The target is a ClpS core domain-containing adaptor protein from unclassified Bacteroidota, represented by what may be a single domain: MTEHSNKPKYTESFLFKDKSAQNLILYNDDFNEFDFVVETLMKICEHNQEQAHQCALIAHLKGKSSVKTGSSLYLKPMKDALVDKGLTASIE

The starting binder is a 124-residue nanobody, numbered sequentially and not by an antibody scheme: QVQLVESGGGLVQAGGSLRLSCAASGFTSSIYIMAWFRRAPGKEREFVAAIELKAGPTFYTDSVKGRFTISRDHAKNTVSLQMNSLRPEDTAVYYCAAITRRRFGGGYSSFDYWGQGTRVTVSA

In silico complex, binder last:
Amino acid sequence: MTEHSNKPKYTESFLFKDKSAQNLILYNDDFNEFDFVVETLMKICEHNQEQAHQCALIAHLKGKSSVKTGSSLYLKPMKDALVDKGLTASIE
Amino acid sequence: QVQLVESGGGLVQAGGSLRLSCAASGFTSSIYIMAWFRRAPGKEREFVAAIELKAGPTFYTDSVKGRFTISRDHAKNTVSLQMNSLRPEDTAVYYCAAITRRRFGGGYSSFDYWGQGTRVTVSA
């Protein structure tokens, strides 16, 4: 790569794309009960009952599920709250 | 003792329909999830569809979405798989499976109970 890489606009583009297109991912685990996961998704991610059951079923069977989308600033409080409840979650 | 018994398999032409049923008996614990898996000749068993019995949400593998519908009948303790728009690639032995544990883990390995299977053959 040349030392003349003077392209500030692509740097800003990378930042905005990362922040605007992220997913809050819930991973399954062998410690929590299914009903607790459903209740927690409803409270923290504002899922209705159908949404929470659907996401929990997917996470149980496939290992993970996207439970919310948005910027990292929007998702981080939800992720932190899920982790505080003993669930395994990440922004990806 | 505990049994899952599949029925409804058979020979059908491509584009046709079949309805599989799975009857559960002998369970002393509530069944949490019921599912269908299938094993095509020379291949490993693969997931097809599942239903969480209490609340009713369903999950399908991508290749069957829009063509297959899993449903439950609480009165008969039975789960069905309606298979429409069948393709030769759907040819397999279809197995019913169940989970009674309510833990949030284990994936497809959490299915502890299995039926004997019912054969579905889809001719071109």
């Amino acid at each position: 790569m040349t030392e003349h890489s003077n392209k500030p606009k692509y740097t800003e583009s990378f930042l905005f794309k990362d922040k605007s297109a992220q997913n809050l991912i819930l991973y399954n685990d062998d410690f929590n009960e299914f009903d607790f996961v459903v209740e927690t998704l409803m409270k923290i991610c504002e899922h209705n009952q159908e949404q929470a059951h659907q996401c929990a079923l997917i996470a149980h069977l496939k290992g993970k599920s996207s439970v919310k989308t948005g910027s990292s600033l929007y998702l981080k409080p939800m992720k932190d709250a899920l982790v505080d409840k003993g669930l395994t979650a990440s922004i990806e | 003792q505990v049994q899952l018994v599949e029925s409804g398999g058979g020979l059908v032409q491509a584009g046709g329909s079949l309805r599989l049923s799975c009857a559960a008996s002998g369970f002393t614990s509530s069944i949490y999830i019921m599912a269908w898996f299938r094993r095509a000749p020379g291949k490993e068993r693969e997931f097809v569809a599942a239903i969480e019995l209490k609340a009713g949400p369903t999950f399908y593998t991508d290749s069957v979405k829009g063509r297959f519908t899993i449903s439950r009948d609480h009165a008969k303790n039975t789960v069905s798989l309606q298979m429409n728009s069948l393709r030769p690639e759907d040819t397999a032995v279809y197995y019913c499976a169940a989970i009674t544990r309510r833990r949030f883990g284990g994936g497809y390995s959490s299915f502890d109970y299995w039926g004997q299977g019912t054969r579905v053959t889809v001719s071109a």

The site comprises target residues Leu26 to Val37, running from a strand through a loop into a helix, and the helical stretch from His53 to Lys62. All three complementarity-determining regions (CDRs) of the nanobody contact it. Every structure and outcome described here is a computational prediction, untested by experiment. Each step mutates the parent, the best design so far, and mutations are carried forward only when the variant replaces it.

The first step is Glu52Asn/Phe104Arg. Glu52 in CDR2 touches target Phe34 and hydrogen-bonds to His53, while Phe104 in CDR3 occupies a pocket formed by target Leu26, Tyr27, Asn28, Val37, Ala56, Ala59 and His60. The variant is far inferior by the score. No reliable pose emerges, plausibly because the largely nonpolar pocket disfavors a charge, although the two mutations are not separated.

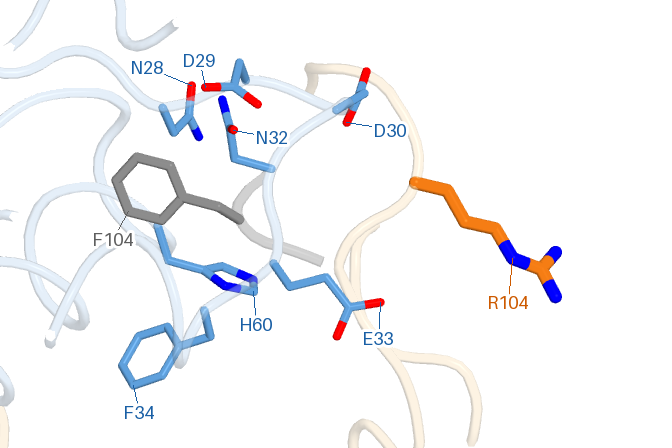
Phe104Arg overlaid on the parent's pose, with the old side chain gray, the new one orange and target residues, including Asn28, Phe34 and His60, blue. Dashes in these pictures mark polar contacts in a single prediction; the discussion ignores those that don't recur across predictions.

Step 2, Pro57Ala, replaces a CDR2 proline lying against target His53, Gln54 and Leu57. The modelled interface improves, and the variant becomes the parent. Alanine keeps only the His53 contact, so contacts do not explain the gain; a smaller, less constrained residue may let the loop settle more comfortably.

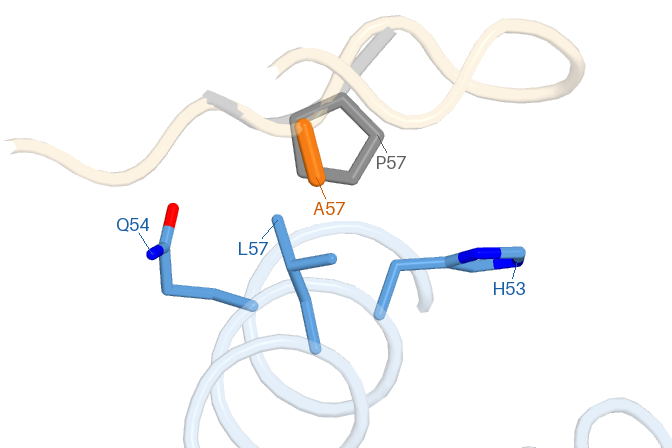
Pro57Ala beside target His53, Gln54 and Leu57.

Phe104Leu/Gly105Ala/Gly106Arg alters the pocket residue and the next two in CDR3. The Gly105 backbone hydrogen-bonds to target Asp29 and His60, and Gly106 grazes target Asn28, Asp30 and His60. By the score, the result is greatly inferior, and the binder cannot be placed with confidence. Leucine may underfill the pocket, or the turn may need its glycines.

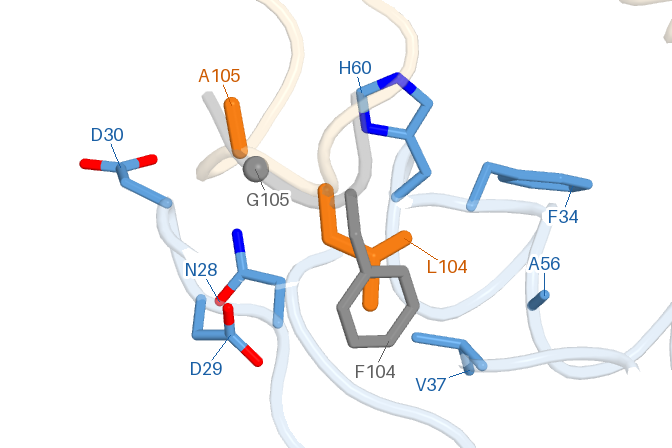
Phe104Leu and Gly105Ala among target Asp29, Val37, Ala56 and His60.

In step 4, Tyr32Asn/Phe104Arg changes the pocket residue together with a CDR1 tyrosine that rests on target Phe34 and His60 and hydrogen-bonds to the latter. The modelled interface deteriorates severely. Asn32 only brushes target Phe34, Arg104 only brushes target Asp30, and binder Arg102 and Gly105 lose backbone bonds to the target. Arginine thus lies outside the pocket, which probably unseats its neighbors.

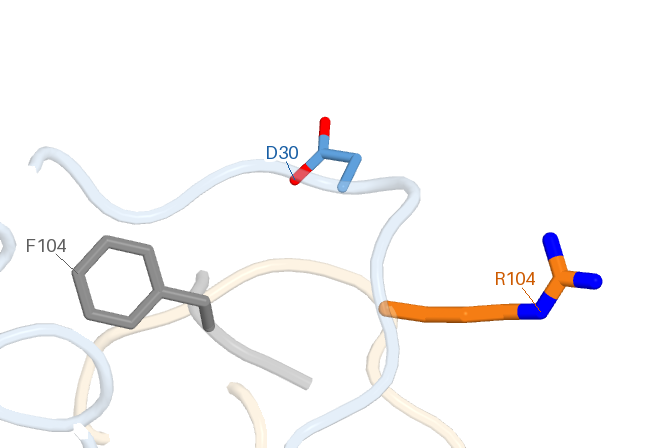
Phe104Arg near target Asp30, with the parent overlaid on the new pose.

Leu53Trp/Gly107Ser/Phe111Ile follows. In the binder, Leu53 has no stable target contact, Gly107 bonds backbone to backbone with target His60, and Phe111 leans on target Leu61. This combination is far inferior by the score and yields no dependable pose. The two CDR3 changes are the likelier causes, since both alter contacting residues.

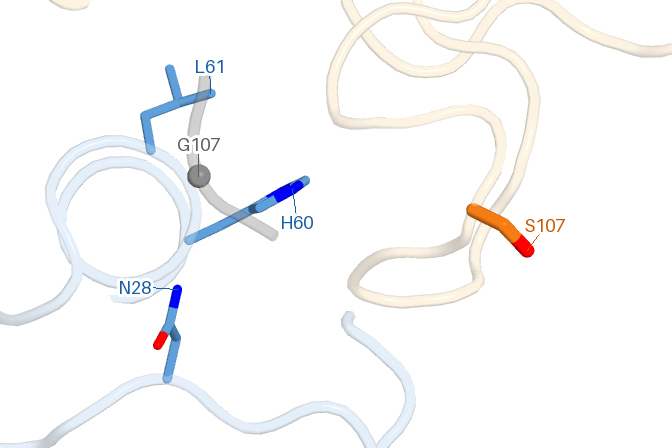
Gly107Ser overlaid on the parent's pose, near target Asn28, His60 and Leu61.

Step 6 makes Glu52Leu alone, at a glutamate that now touches target Phe34 and Leu57 and hydrogen-bonds to His53. The modelled interface deteriorates. Leucine touches all three but cannot form the hydrogen bond, while binder Tyr32 loses target His60 and binder Ile33 loses target Leu57. In this background, nonpolar packing apparently does not repay those losses.

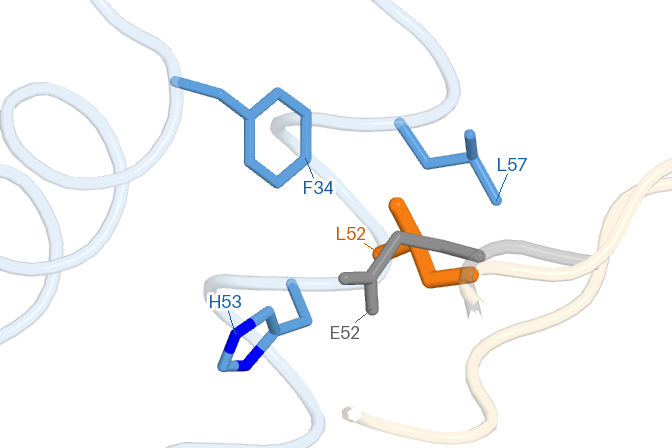
Glu52Leu with target Phe34, His53 and Leu57.

Gly105Asn adds a side chain where the binder backbone bonds to target Asp29 and His60. The variant proves markedly inferior by the score. Both bonds persist and asparagine adds one to target Asp30, but binder Tyr32 parts from target His60 and Phe104 from target Tyr27. A side chain here probably strains a turn suited to glycine.

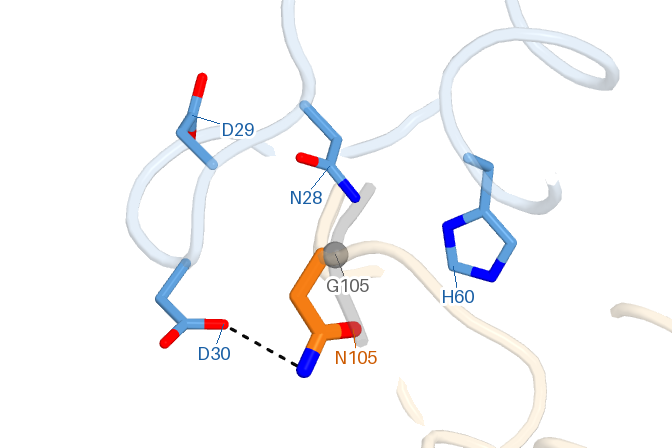
Gly105Asn with target Asn28, Asp29, Asp30 and His60.

Step 8, Tyr108Glu, exchanges a CDR3 ring that covers target Leu61 for a carboxylate. The score places it as inferior to the parent. Glutamate hardly reaches Leu61, and a charged group is presumably a poor partner for that aliphatic side chain, even though binder Phe59 gains contact with it.

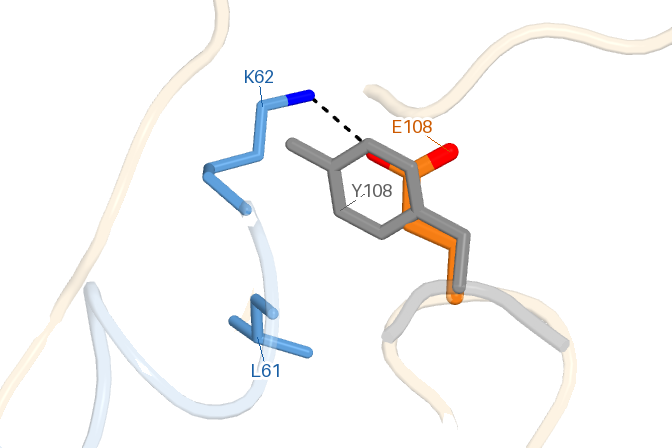
Tyr108Glu beside target Leu61 and Lys62.

Phe111Leu changes another ring resting on target Leu61. The modelled interface deteriorates sharply. Leu111 makes no lasting target contact, binder Tyr32 loses target His60, and Phe104 loses its backbone bond to target Asp29. Hydrophobicity alone seems insufficient; the ring may both reach the target and support CDR3.

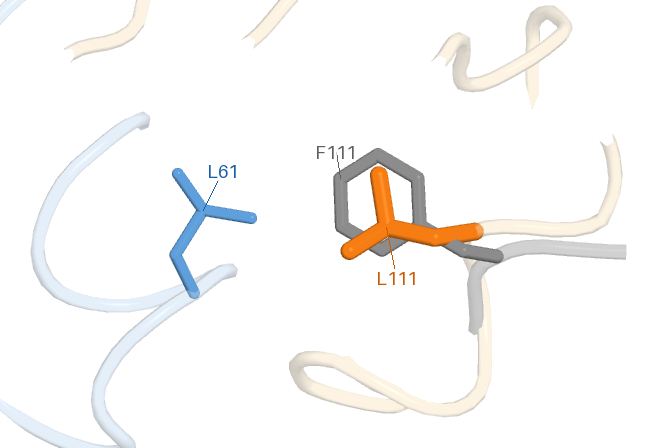
Phe111Leu beside target Leu61.

In step 10, Tyr32Trp enlarges the CDR1 residue that meets target Phe34 and His60. The variant is much inferior by the score. Tryptophan touches both and adds target Leu57, but lacks the hydrogen bond, and binder Ile33, Phe47 and Glu52 each lose a contact. The larger ring probably crowds its neighbors.

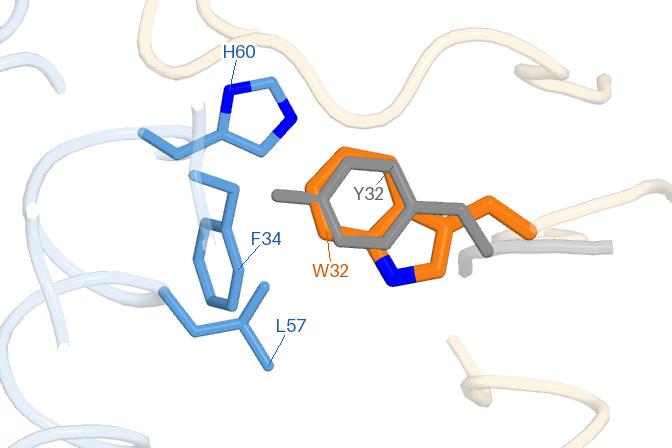
Tyr32Trp with target Phe34, Leu57 and His60.

Phe59Trp/Arg103Phe alters a CDR2 ring lying on target Leu57, Ile58 and Lys62, and a CDR3 arginine that skims target Asn32, Glu33, Phe34 and His60. A large deterioration of the modelled interface follows. Trp59 loses target Lys62 and binder Tyr32 loses target His60, although Phe103 and Arg102 now engage target Glu33. Either new ring could be disturbing the fit.

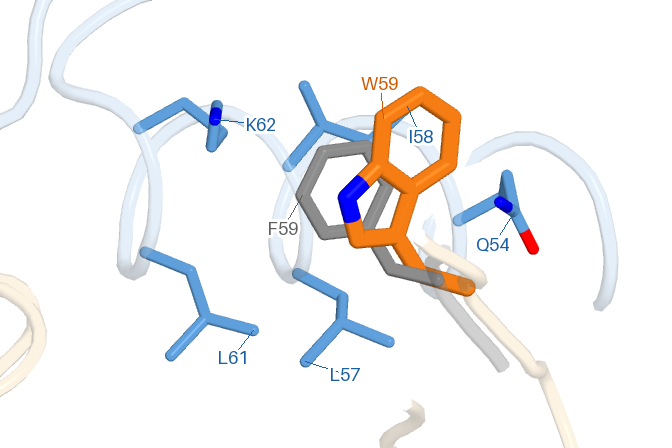
Phe59Trp with target Gln54, Leu57, Ile58, Leu61 and Lys62.

Step 12, Phe59Glu/Arg101Gln/Phe104Tyr, changes the same helix-facing ring, an arginine without steady target contact, and the pocket residue. It is far inferior by the score. Glu59 forms a salt bridge with target Lys62, and Tyr104 hydrogen-bonds to the backbone of target Tyr27 but loses Leu26 and Ala56. The hydroxyl may shift the ring within the pocket, though its effect is not isolated.

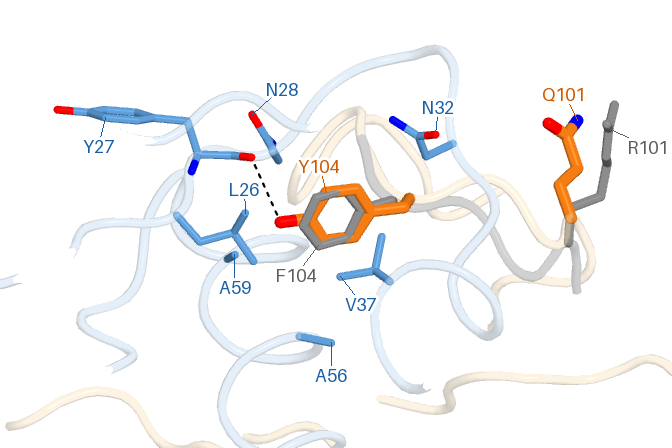
Phe104Tyr and Arg101Gln, with target residues including Leu26, Tyr27, Val37 and Ala56.

Glu52Asp/Ala57Val shortens the acid that meets target Phe34, His53 and Leu57, and enlarges the alanine on His53. The modelled interface deteriorates. Asp52 keeps the hydrogen bond but loses Phe34 and Leu57, while Val57 adds target Glu50 and Gln54. Lost reach at one position or added bulk at the other could be responsible.

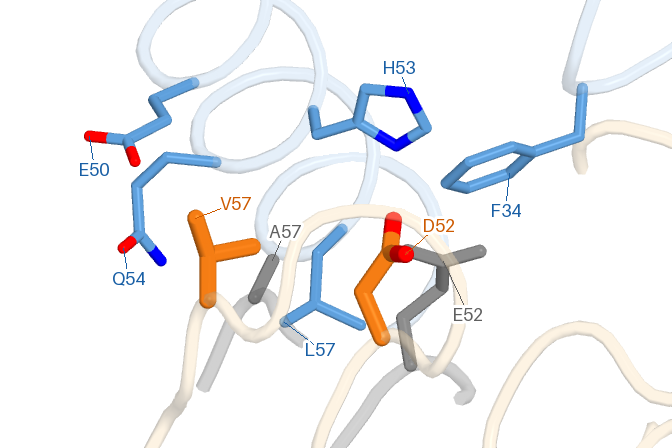
Glu52Asp and Ala57Val with target Phe34, Glu50, His53, Gln54 and Leu57.

In step 14, Ala55Leu/Arg103Gln replaces another CDR2 alanine on target His53 and the arginine skimming the target loop. By the score this variant is inferior. Leu55 additionally reaches target Gln49, Gln103 remains peripheral, and binder Tyr32 loses target His60. The contacts do not single out a cause.

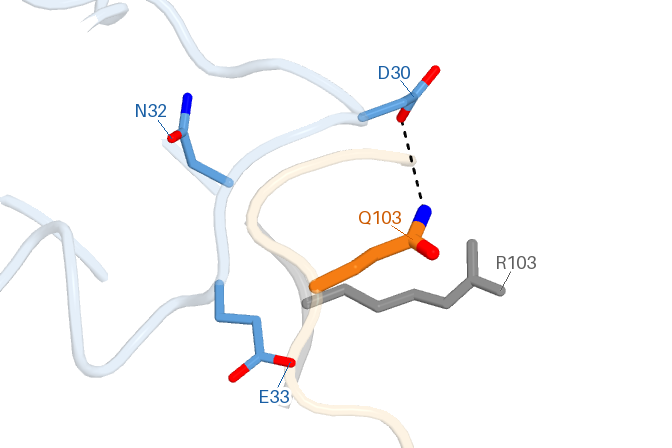
Arg103Gln near target Asp30, Asn32 and Glu33.

Ala50Gly/Gly106Ala/Gly107Phe involves an alanine in slight contact with target Leu61, a glycine grazing the target loop, and the glycine bonded to the backbone of target His60. The variant is greatly inferior by the score, with no trustworthy pose. CDR3 may lack room for these side chains, but the change at binder position 50 could also contribute.

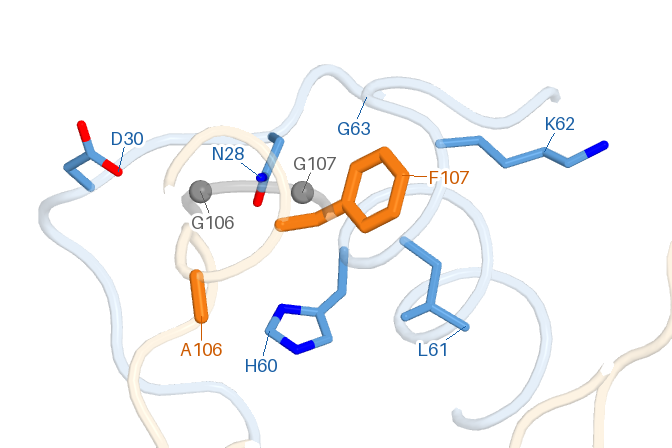
Gly106Ala and Gly107Phe near target Asn28, Asp30, His60 and Leu61.

Step 16, Tyr32Gln/Gly107Ala, removes the ring on target Phe34 and His60 and adds a methyl group to the glycine bonded to His60. The result is far inferior by the score, and its pose is unresolved. Loss of the ring, restriction of the CDR3 backbone, or both may account for this.

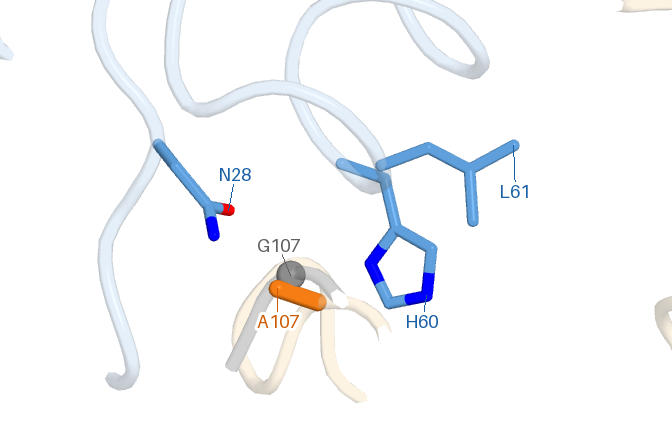
Gly107Ala with target Asn28, His60 and Leu61.

Tyr32His/Glu52Leu/Arg101Ser changes the tyrosine bonded to target His60 and the glutamate bonded to target His53, both of which touch Phe34, along with a noncontacting arginine. The modelled interface improves, and all three mutations pass into the parent. His32 retains target Phe34 and Leu52 lies against target Phe34, His53 and Leu57, while binder positions 32 and 110 no longer hydrogen-bond to target His60. Since Glu52Leu alone is unfavorable, one or both companions apparently offset its cost or change how it fits. The tyrosine's bond to His60 is evidently dispensable here.

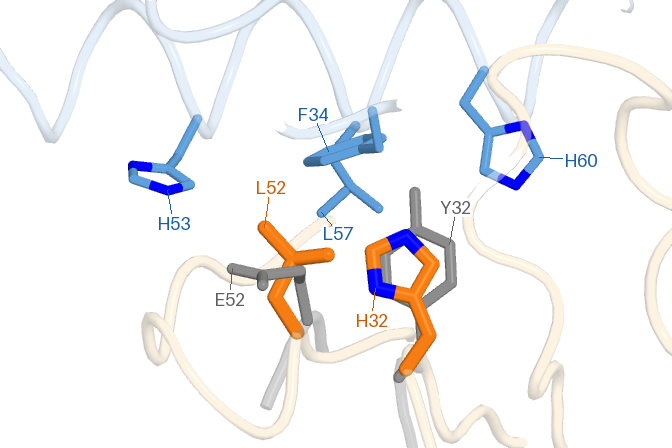
Tyr32His and Glu52Leu with target Phe34, His53, Leu57 and His60.

Step 18 is Leu53Trp/Arg103Gly. Binder Leu53 has no persistent target contact, whereas Arg103 now hydrogen-bonds to the backbone of target Phe31. The variant is superior by the score and becomes the parent. Trp53 still lacks steady contact and Gly103 only skims the target, but binder Ala57 gains target Gln54 and Phe104 recovers target Tyr27, lost in the preceding step. Glycine may help the adjacent ring seat itself, or tryptophan may influence the shape of CDR2.

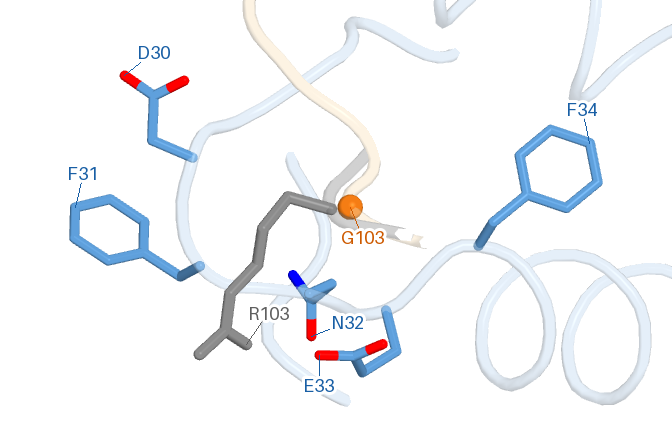
Arg103Gly beside target Asp30 through Phe34.

Thr58Ala/Phe111Met alters a CDR2 residue whose backbone bonds to target Gln54 and a ring on target Leu61. The modelled interface deteriorates. Ala58 preserves the bond, but Met111 scarcely reaches Leu61, and the contacts just gained by Ala57 and Phe104 disappear. By analogy with Phe111Leu, loss of the ring is the likelier cause.

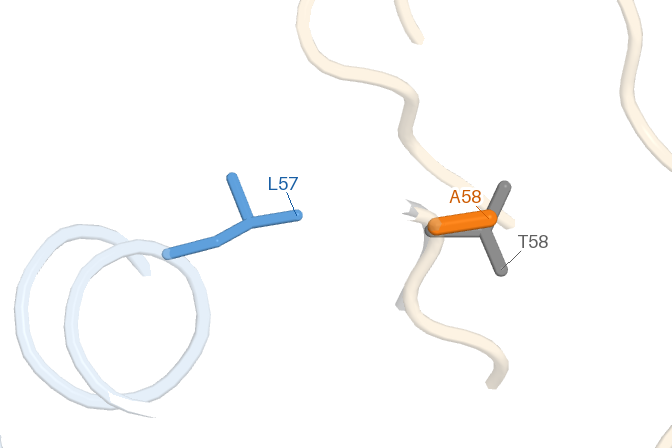
Thr58Ala near target Leu57.

The best design overall is that of step 18, carrying Tyr32His/Glu52Leu/Leu53Trp/Pro57Ala/Arg101Ser/Arg103Gly. It is far superior to the starting nanobody by the score, and its interface is predicted with confidence.

Its sequence is: QVQLVESGGGLVQAGGSLRLSCAASGFTSSIHIMAWFRRAPGKEREFVAAILWKAGATFYTDSVKGRFTISRDHAKNTVSLQMNSLRPEDTAVYYCAAITSRGFGGGYSSFDYWGQGTRVTVSA

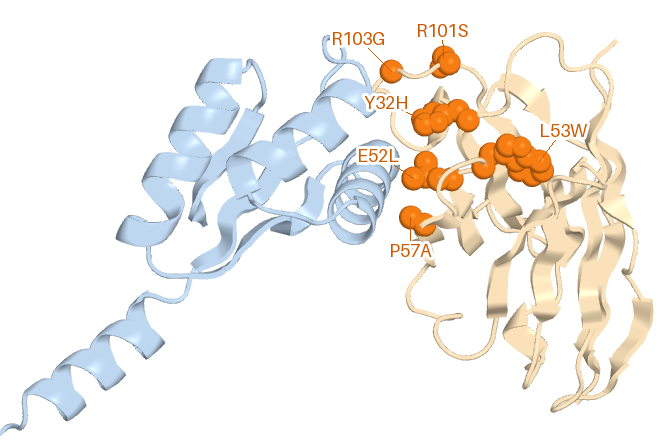
The final complex, with the target pale blue, the binder pale orange and side chains differing from the start as orange spheres.

The predictions favor a binder that places Phe104 in the pocket lined by target Leu26, Val37, Ala56 and Ala59. Around it, CDR3 backbone bonds reach target Asp29, Asn32, Phe34 and His60, and binder Arg102 pairs with target Asp35. Glycine is favored at binder positions 105 to 107, although only position 105 is examined alone. Target Leu61 is best covered by aromatic side chains, here Tyr108, Phe111 and framework Phe47, while binder Ile33 and Phe59 lie along the same helix. The preferred design also has small residues at positions 55 and 57, and meets target Phe34 with His32 and Leu52, a pair favored in combination with Ser101.

The models argue against replacing the pocket phenylalanine, adding side chains to the glycine turn, removing the rings at binder positions 108 and 111, or placing tryptophan at position 32. They also give no reason to pursue an extra hydrogen bond or salt bridge at the expense of this core fit.